The target is the EcoEI R protein C-terminal domain-containing protein from Streptomyces, or possibly one domain of it.

Target sequence: MPEQNESGHKLAGRLYATMRVLKSLTEPSGPKPAGDEELTGQDSPRERVQALKLDLFNDLVATVQKGRHAKAVDEMFRAMPALVPRQSVAFDKNLGERGLAEFNAGYRAQLADLKEAFPELVE

The site is mostly helical. It includes the target's hydrophobic Phe57, Val61, Val64 and Phe77, its charged Arg46, Lys53, Asp74 and Arg78, and a loop from Val84 to Gln87. The binder is a 64-residue minibinder with two helices joined by a loop.

Starting sequence: LKLKIKKLIKKMKKQFNRVFELMDIVVRNDGDEKDFKKYLKAQSKFIESFKLFIKLVKLDKALN

Folding the sequences together gives this model.
């Protein structure tokens, strides 16, 4: 079962991590998300996810057409519904200190899970 | 085959946009169950199309 009892900020962090890895697949020479990364700033999770979503579809299609990452993309999209926050304030509001800490905890936990499943995609 | 892939990409772009539109609605309505079911349906349709896309891309590469 997906994470059922995590806070909305933690789920948002997991969603952001998933989007970060998906975006990185489109940039083969770019840096991979790092499992010990600490995110900073107060931008809402929605702002962070929306920035990554821009042009993501077109870039992922091009990546898959080159024969790359089809399985990883499919699995990450299939996992995404479990990561959707059920609390609008956890996604829409700028992050305070506690919210950012929970966002980071979810982010790092998700990167750890993704590194286990796809070791080549997370540093 | 290439025309079929092109049409499928166009369909998938609309499905992708719909998935994120519904995700936004789910969040805005604090996880309403009816909204979430619509989101899951849209996600399922996108995933079905994406799996077909992967298959067609592999077939197209095999034909050169």
């Amino acid at each position: 079962m997906p994470e059922q009892n995590e806070s909305g900020h933690k789920l948002a962090g997991r969603l952001y991590a998933t989007m970060r890895v998906l975006k990185s697949l489109t940039e083969p020479s770019g840096p991979k998300p790092a499992g010990d990364e600490e995110l900073t700033g107060q931008d809402s999770p929605r702002e962070r996810v929306q920035a990554l979503k821009l042009d993501l579809f077109n870039d992922l299609v091009a990546t898959v057409q080159k024969g790359r990452h089809a399985k990883a993309v499919d699995e990450m999209f299939r996992a995404m519904p479990a990561l959707v926050p059920r609390q609008s304030v956890a996604f829409d509001k700028n992050l305070g200190e506690r919210g950012l800490a929970e966002f980071n905890a979810g982010y790092r936990a998700q990167l750890a899970d993704l590194k286990e499943a796809f070791p080549e995609l997370v540093e | 085959l290439k025309l079929k892939i092109k049409k499928l990409i166009k369909k998938m772009k609309k499905q992708f946009n719909r998935v994120f539109e519904l995700m936004d609605i789910v969040v805005r309505n604090d996880g309403d169950e009816k909204d979430f079911k619509k989101y899951l349906k849209a996600q399922s349709k996108f995933i079905e199309s994406f799996k077909l896309f992967i298959k067609l891309v592999k077939l197209d590469k095999a034909l050169n």

The structures here are computed rather than measured, so read every effect on binding as a prediction. Each design makes replacements in the baseline, meaning the best binder so far.

## Design 1: positions 27, 30 and 39

Q: Do leucines in place of Val27 and Asp30, with tryptophan in place of Tyr39, strengthen the binder's hold on the target?

A: No, predicted binding gets much weaker. In the binder's loop, Asp30 hydrogen-bonds to the side chain and backbone of target Ser88, which leucine's side chain cannot do. Leu27 shifts from target Ser88 toward Val84 and Pro85, while Trp39 keeps tyrosine's partners. The lost hydrogen bonds are a plausible cause, though no replacement is tested alone.

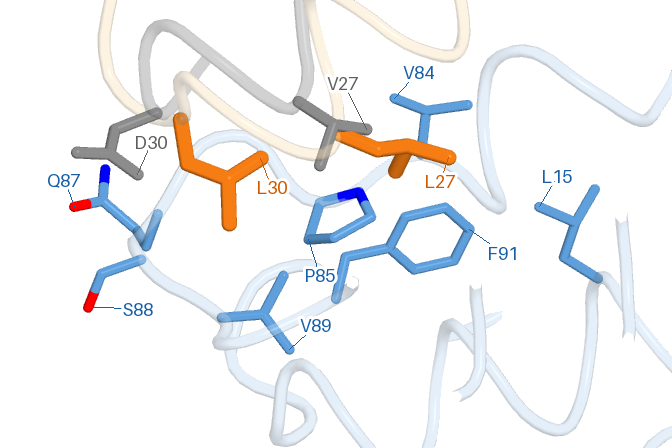
Leucines in place of Val27 and Asp30 near target Val84, Pro85, Gln87, Ser88 and Phe91, with old side chains gray, new ones orange and target residues blue. Each close-up shows one of several predicted models, with close polar atoms joined by dashes; the discussion ignores those that don't recur across predictions.

## Design 2: position 24

Q: Does glutamate in place of Asp24 improve recognition of the target?

A: No, modeled recognition is essentially unaffected. Either acid on the first helix forms a salt bridge with target Arg46. The longer glutamate also hydrogen-bonds to target Gln50, without evident benefit.

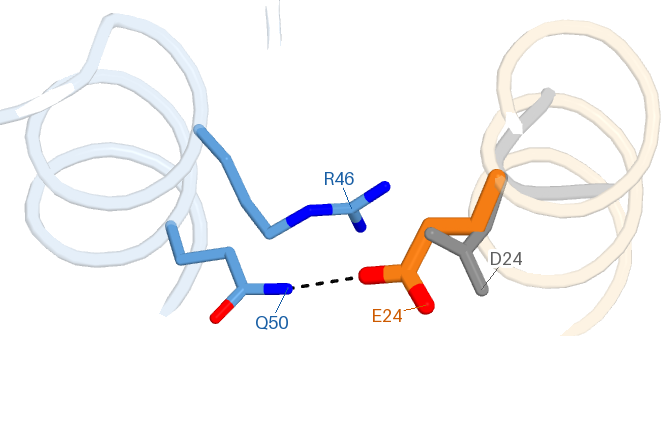
Glutamate in place of Asp24, with target Arg46 and Gln50.

## Design 3: positions 5, 16 and 47

Q: Do glutamine in place of Ile5, valine in place of Phe16 and tryptophan in place of Ile47 give better affinity than the baseline has?

A: No, poorer predicted affinity. Phe16, on the first helix, lies against target Lys53, Phe57 and Phe77, whereas the small valine reaches only Phe57. That loss may outweigh the new hydrogen bonds from Gln5 to target Gln65 and from Trp47 to target Asp74.

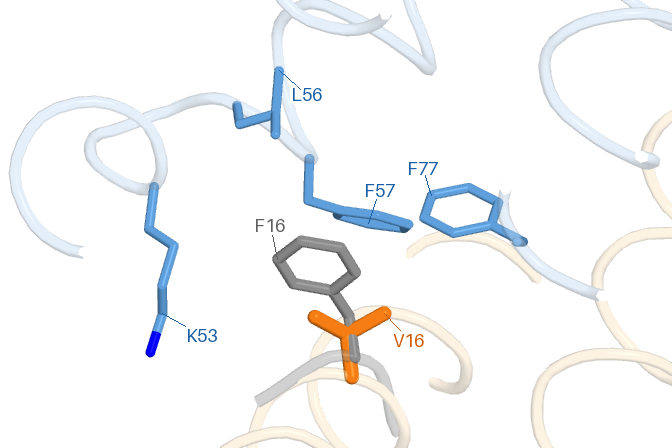
Valine in place of Phe16, with target Lys53, Leu56, Phe57 and Phe77.

## Design 4: position 30

Q: Relative to the baseline, would proline in place of Asp30 be expected to raise or lower binding?

A: Lower it, most likely. Proline touches target Arg86 and hydrogen-bonds to it through the backbone, but the bonds to target Ser88 disappear. Leucine loses them too, which suggests that this loop position is better served by a polar side chain.

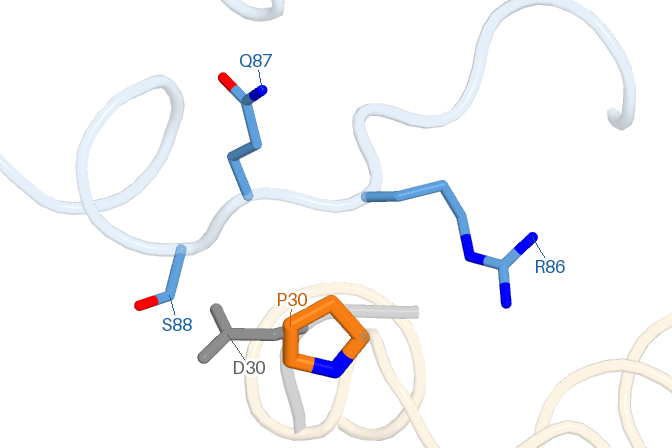
Proline in place of Asp30, with target Arg86, Gln87 and Ser88.

## Design 5: position 43

Q: Is there any binding benefit from isoleucine in place of Gln43?

A: No predicted benefit, and no harm. Gln43, on the second helix, hydrogen-bonds to the backbone of target Phe77. Isoleucine instead rests against target Phe77 and Arg78 while still touching Pro81, so added packing may offset the missing bond.

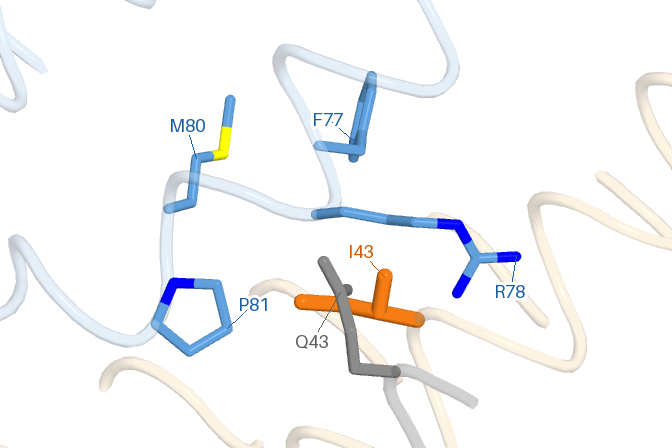
Isoleucine in place of Gln43, with target Phe77, Arg78 and Pro81.

## Design 6: position 46

Q: Does threonine in place of Phe46 strengthen the binder's grip?

A: No, computed binding gets weaker. From the second helix, Phe46 meets the rings of target Phe57 and Phe77. Threonine makes no lasting contact, probably because it is too short, and binder Ile9 and Phe16 also lose some packing.

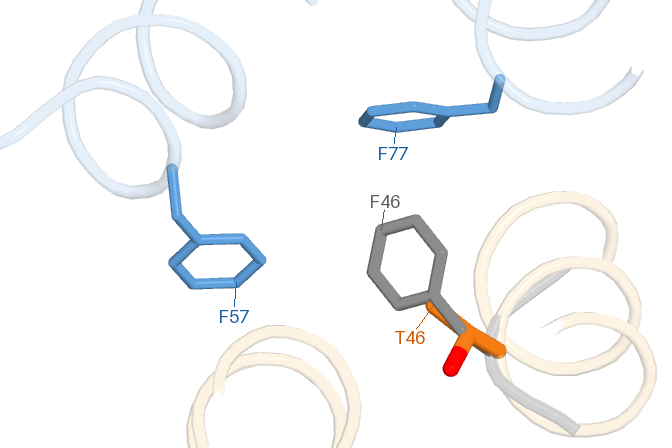
Threonine in place of Phe46, with target Phe57 and Phe77.

## Design 7: positions 16, 36 and 39

Q: Do tyrosine in place of Phe16, histidine in place of Phe36 and phenylalanine in place of Tyr39 improve recognition?

A: No, predicted recognition worsens sharply. Tyr16 keeps the old packing and adds a hydrogen bond to the backbone of target Lys53. His36 leaves target Pro81 but hydrogen-bonds to Arg86, and Phe39 stays on target Pro81 and Val84. These modest changes do not explain so large a drop.

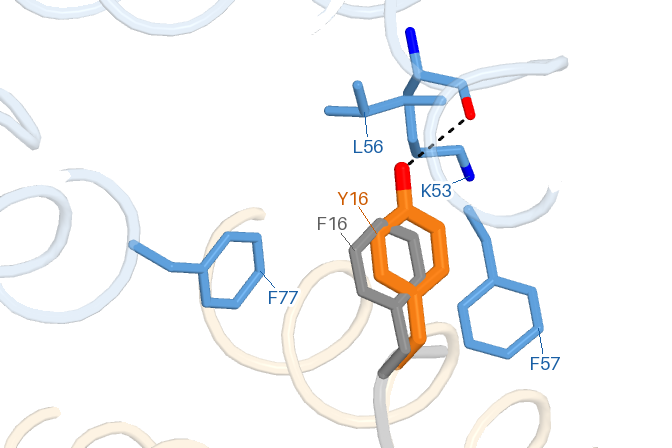
Tyrosine in place of Phe16, with target Lys53, Leu56, Phe57 and Phe77.

## Design 8: positions 9, 13 and 20

Q: Do leucines in place of Ile9 and Phe20, with arginine in place of Lys13, give better affinity than the baseline has?

A: No, about equal predicted affinity. Along the first helix, Leu9 loses target Phe57 and Leu20 loses target Met19, while Arg13 adds a hydrogen bond to target Asn58. The changes may cancel, or each may matter little.

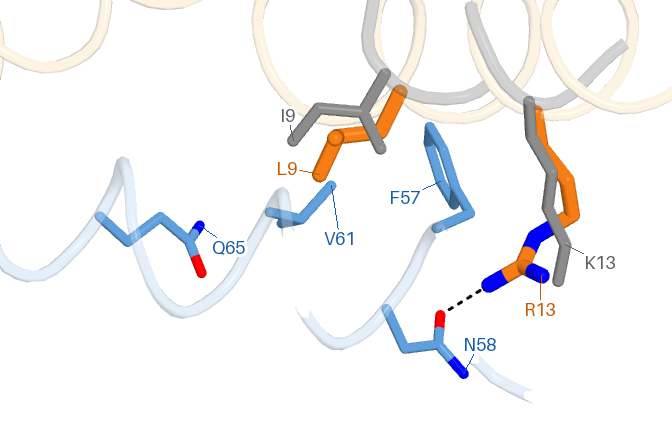
Leucine in place of Ile9 and arginine in place of Lys13, with target Phe57, Asn58 and Val61.

## Design 9: positions 23, 40 and 51

Q: Would tryptophan in place of Met23, methionine in place of Leu40 and alanine in place of Lys51 be expected to raise or lower binding?

A: Lower it, most likely. Trp23 keeps target Val84 and also reaches Leu15, Arg46 and Val49. Met40 stays on target Pro81, and Ala51 removes a positive charge near target Arg78. However, binder Val27 and Phe36 lose target Ser88 and Pro81, respectively. The bulky tryptophan may unsettle nearby packing, but its effect is not isolated.

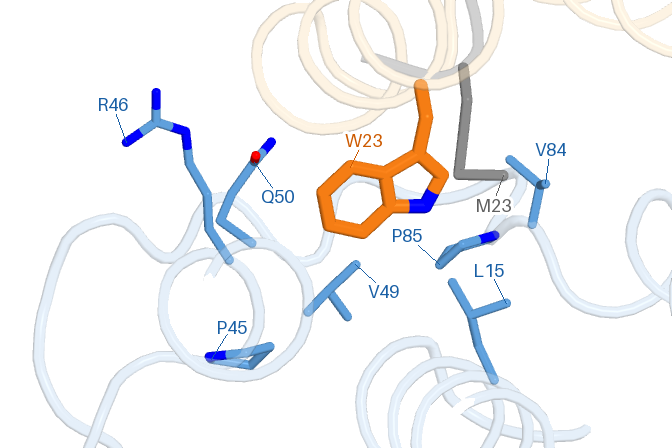
Tryptophan in place of Met23, with target Leu15, Arg46, Val49 and Val84.

## Design 10: position 28

Q: Is there any binding benefit from glycine in place of Arg28?

A: Neither benefit nor harm is predicted. Arg28, late in the first helix, only grazes target Arg46 and Ser88, as does glycine. The side chain seems to contribute little.

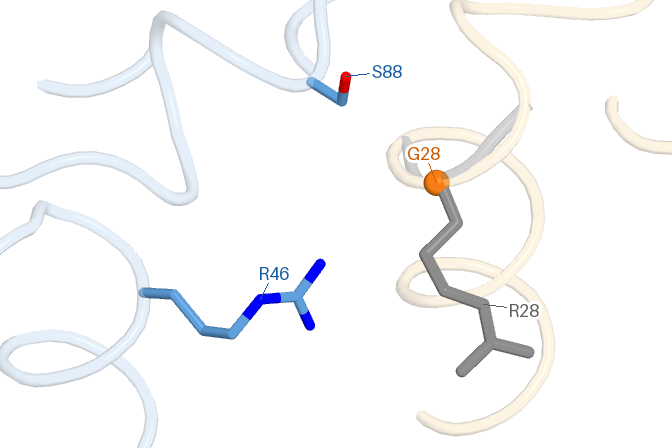
Glycine in place of Arg28, with target Arg46 and Ser88.

## Design 11: charge at position 28

Q: Does glutamate in place of Arg28 strengthen the binder's hold?

A: No, predicted binding stays roughly where it was. An acid could in principle attract target Arg46, but glutamate remains on the fringe, like arginine, and forms no salt bridge.

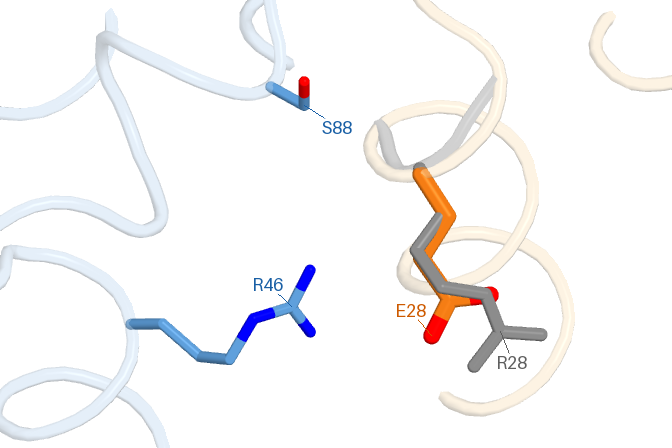
Glutamate in place of Arg28, with target Arg46 and Ser88.

## Design 12: position 13

Q: Does alanine in place of Lys13 improve recognition?

A: No, computed recognition is about the same. Alanine still touches target Phe57, suggesting that lysine's long chain and charged tip are dispensable here.

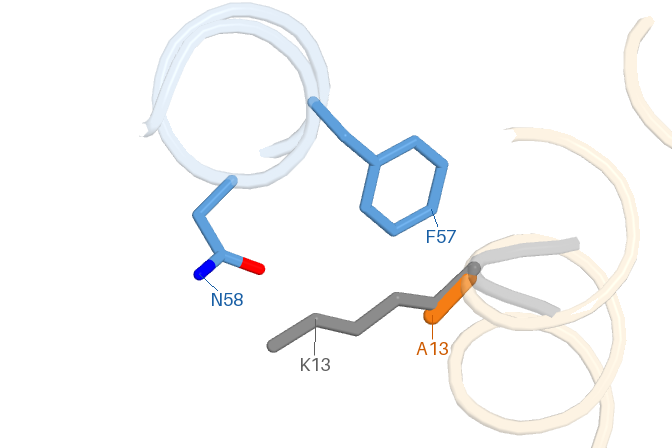
Alanine in place of Lys13, with target Phe57 and Asn58.

## Design 13: position 16

Q: Does tryptophan in place of Phe16 give better affinity than the baseline has?

A: No, poorer modeled affinity. Tryptophan retains target Lys53, Phe57 and Phe77 and adds Leu56 and Leu60, so the contacts alone do not account for the decline. The larger ring may touch more while fitting less comfortably.

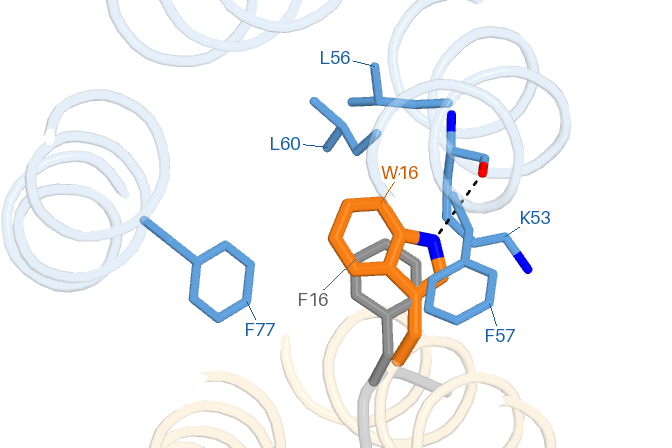
Tryptophan in place of Phe16, with target Lys53, Leu56, Phe57, Leu60 and Phe77.

## Design 14: positions 16, 24 and 46

Q: Would lysine in place of Phe16, asparagine in place of Asp24 and leucine in place of Phe46 be expected to raise or lower binding?

A: Lower it greatly, most likely. The binder cannot be placed reliably on the target, so its new contacts are unknown. The replacements remove two rings facing target Phe57 and Phe77, put a charge at a hydrophobic position, and neutralize the partner of target Arg46. Any of these could contribute.

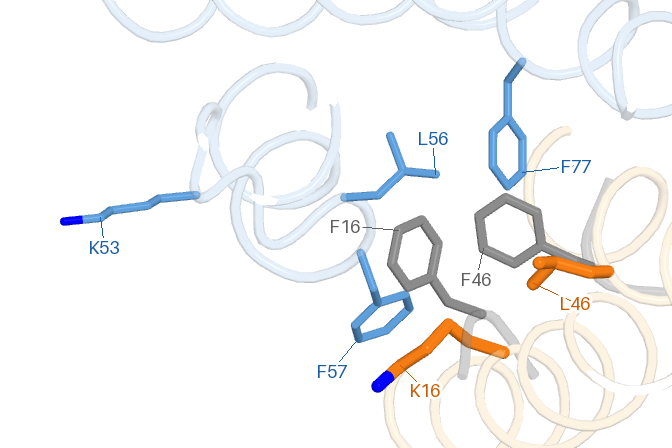
Lysine in place of Phe16 and leucine in place of Phe46, with target Lys53, Phe57 and Phe77.

## Design 15: a hydroxyl at position 46

Q: Is there any binding benefit from tyrosine in place of Phe46?

A: Yes, a predicted benefit, and this design succeeds the starting sequence as the baseline. Tyrosine preserves the aromatic packing against target Phe57 and Phe77, and binder Phe20 now reaches Phe77 too. The hydroxyl shows no hydrogen bond to the target, so the gain may come from subtle repacking.

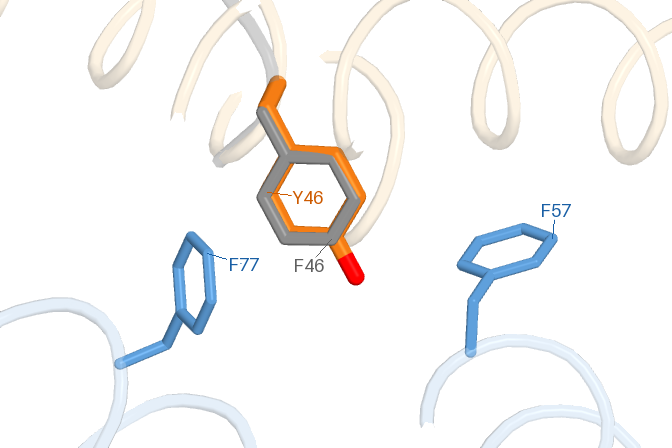
Tyrosine in place of Phe46, with target Phe57 and Phe77.

## Design 16: position 28 revisited

Q: With Tyr46 in the binder, does glutamate in place of Arg28 improve recognition?

A: No, predicted recognition is largely unaffected. Arginine brushes target Arg46 and Ser88, and glutamate brushes only Ser88. Again no salt bridge forms, and Arg28 stays.

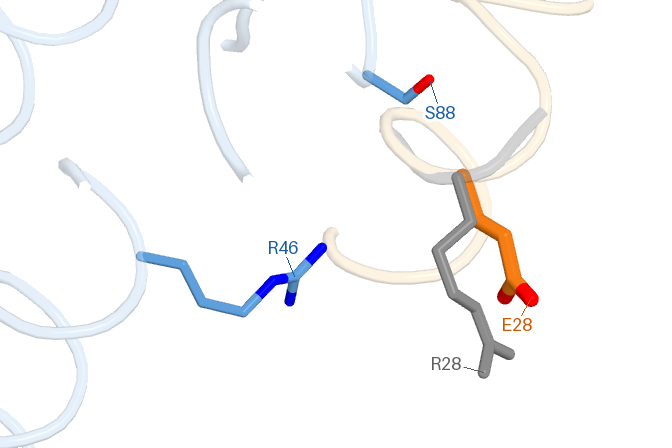
Glutamate in place of Arg28, with target Arg46 and Ser88.

## Design 17: positions 19, 43 and 51

Q: Do alanine in place of Val19, asparagine in place of Gln43 and arginine in place of Lys51 give better affinity than the baseline has?

A: Yes, better predicted affinity, and all three join the baseline. On the second helix, Lys51 sits near the like charge of target Arg78, whereas Arg51 lies against target Asp74 and forms a salt bridge with it. Asn43 sheds packing but keeps the hydrogen bond to the backbone of target Phe77, and Ala19 loses valine's contact with that residue. The salt bridge is an appealing explanation, but credit belongs to the combination.

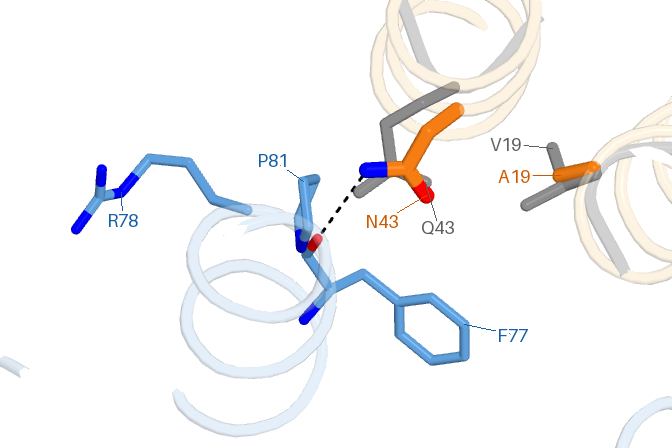
Asparagine in place of Gln43 and alanine in place of Val19, with target Phe77, Arg78 and Pro81.

## Design 18: position 46 revisited

Q: Relative to this baseline, would phenylalanine in place of Tyr46 be expected to raise or lower binding?

A: Neither; it would likely leave binding about unchanged. Both rings rest on target Phe57 and Phe77, and tyrosine's earlier advantage may depend on the surrounding residues. The baseline keeps Tyr46.

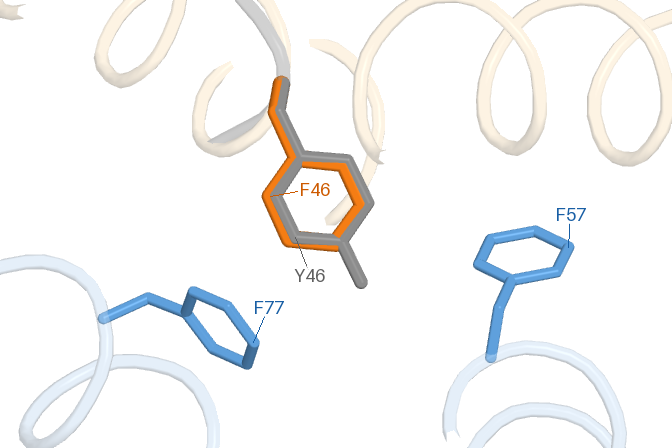
Phenylalanine in place of Tyr46, with target Phe57 and Phe77.

## Design 19: position 61

Q: Is there any binding benefit from tyrosine in place of Lys61?

A: No expected benefit, and no harm. Near the end of the second helix, Lys61 hydrogen-bonds to the backbone of target Gln65, while tyrosine finds no stable partner. That bond appears to be worth little, perhaps because water competes for it.

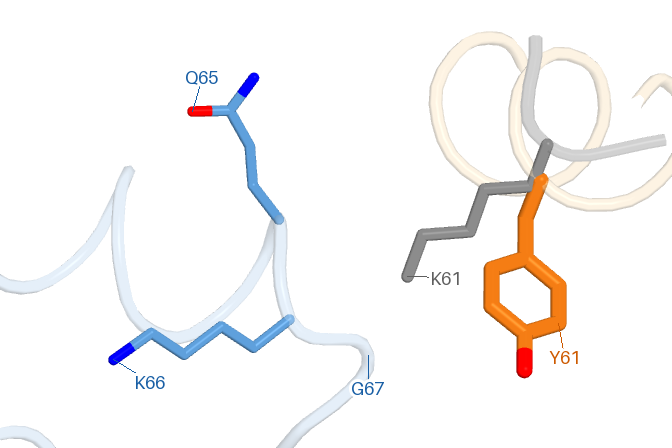
Tyrosine in place of Lys61, with target Gln65, Lys66 and Gly67.

## What the predictions favor

Design 17 is the best overall, with far better predicted binding than the start. It carries alanine in place of Val19, asparagine in place of Gln43, tyrosine in place of Phe46 and arginine in place of Lys51.

Final sequence: LKLKIKKLIKKMKKQFNRAFELMDIVVRNDGDEKDFKKYLKANSKYIESFRLFIKLVKLDKALN

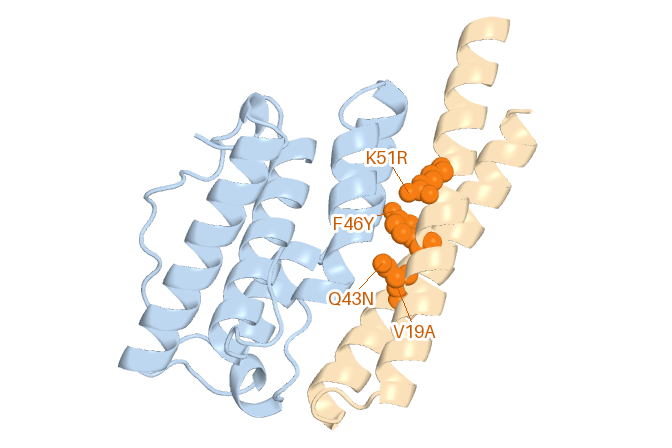
The final complex, with the target pale blue, the binder pale orange and the side chains that differ from the start as orange spheres.

The predictions favor aromatic rings at binder positions 16 and 46, facing target Phe57 and Phe77. Position 46 accepts tyrosine or phenylalanine. Position 16 appears to prefer phenylalanine, since every design that changes it fares worse, although only tryptophan is tested alone.

Around this core, the favored binder has aspartate at 30 for target Ser88, either acid at 24 for target Arg46, and arginine at 51 for target Asp74, the last supported only together with Ala19 and Asn43. Binder positions 13, 28, 43 and 61 tolerate the single replacements tried.

The models argue against a small polar residue at 46, a larger ring at 16, and side chains at 30 that cannot hydrogen-bond. Extra bulk at 23 is also suspect, though less certainly. On this target, touching more residues does not by itself improve predicted binding.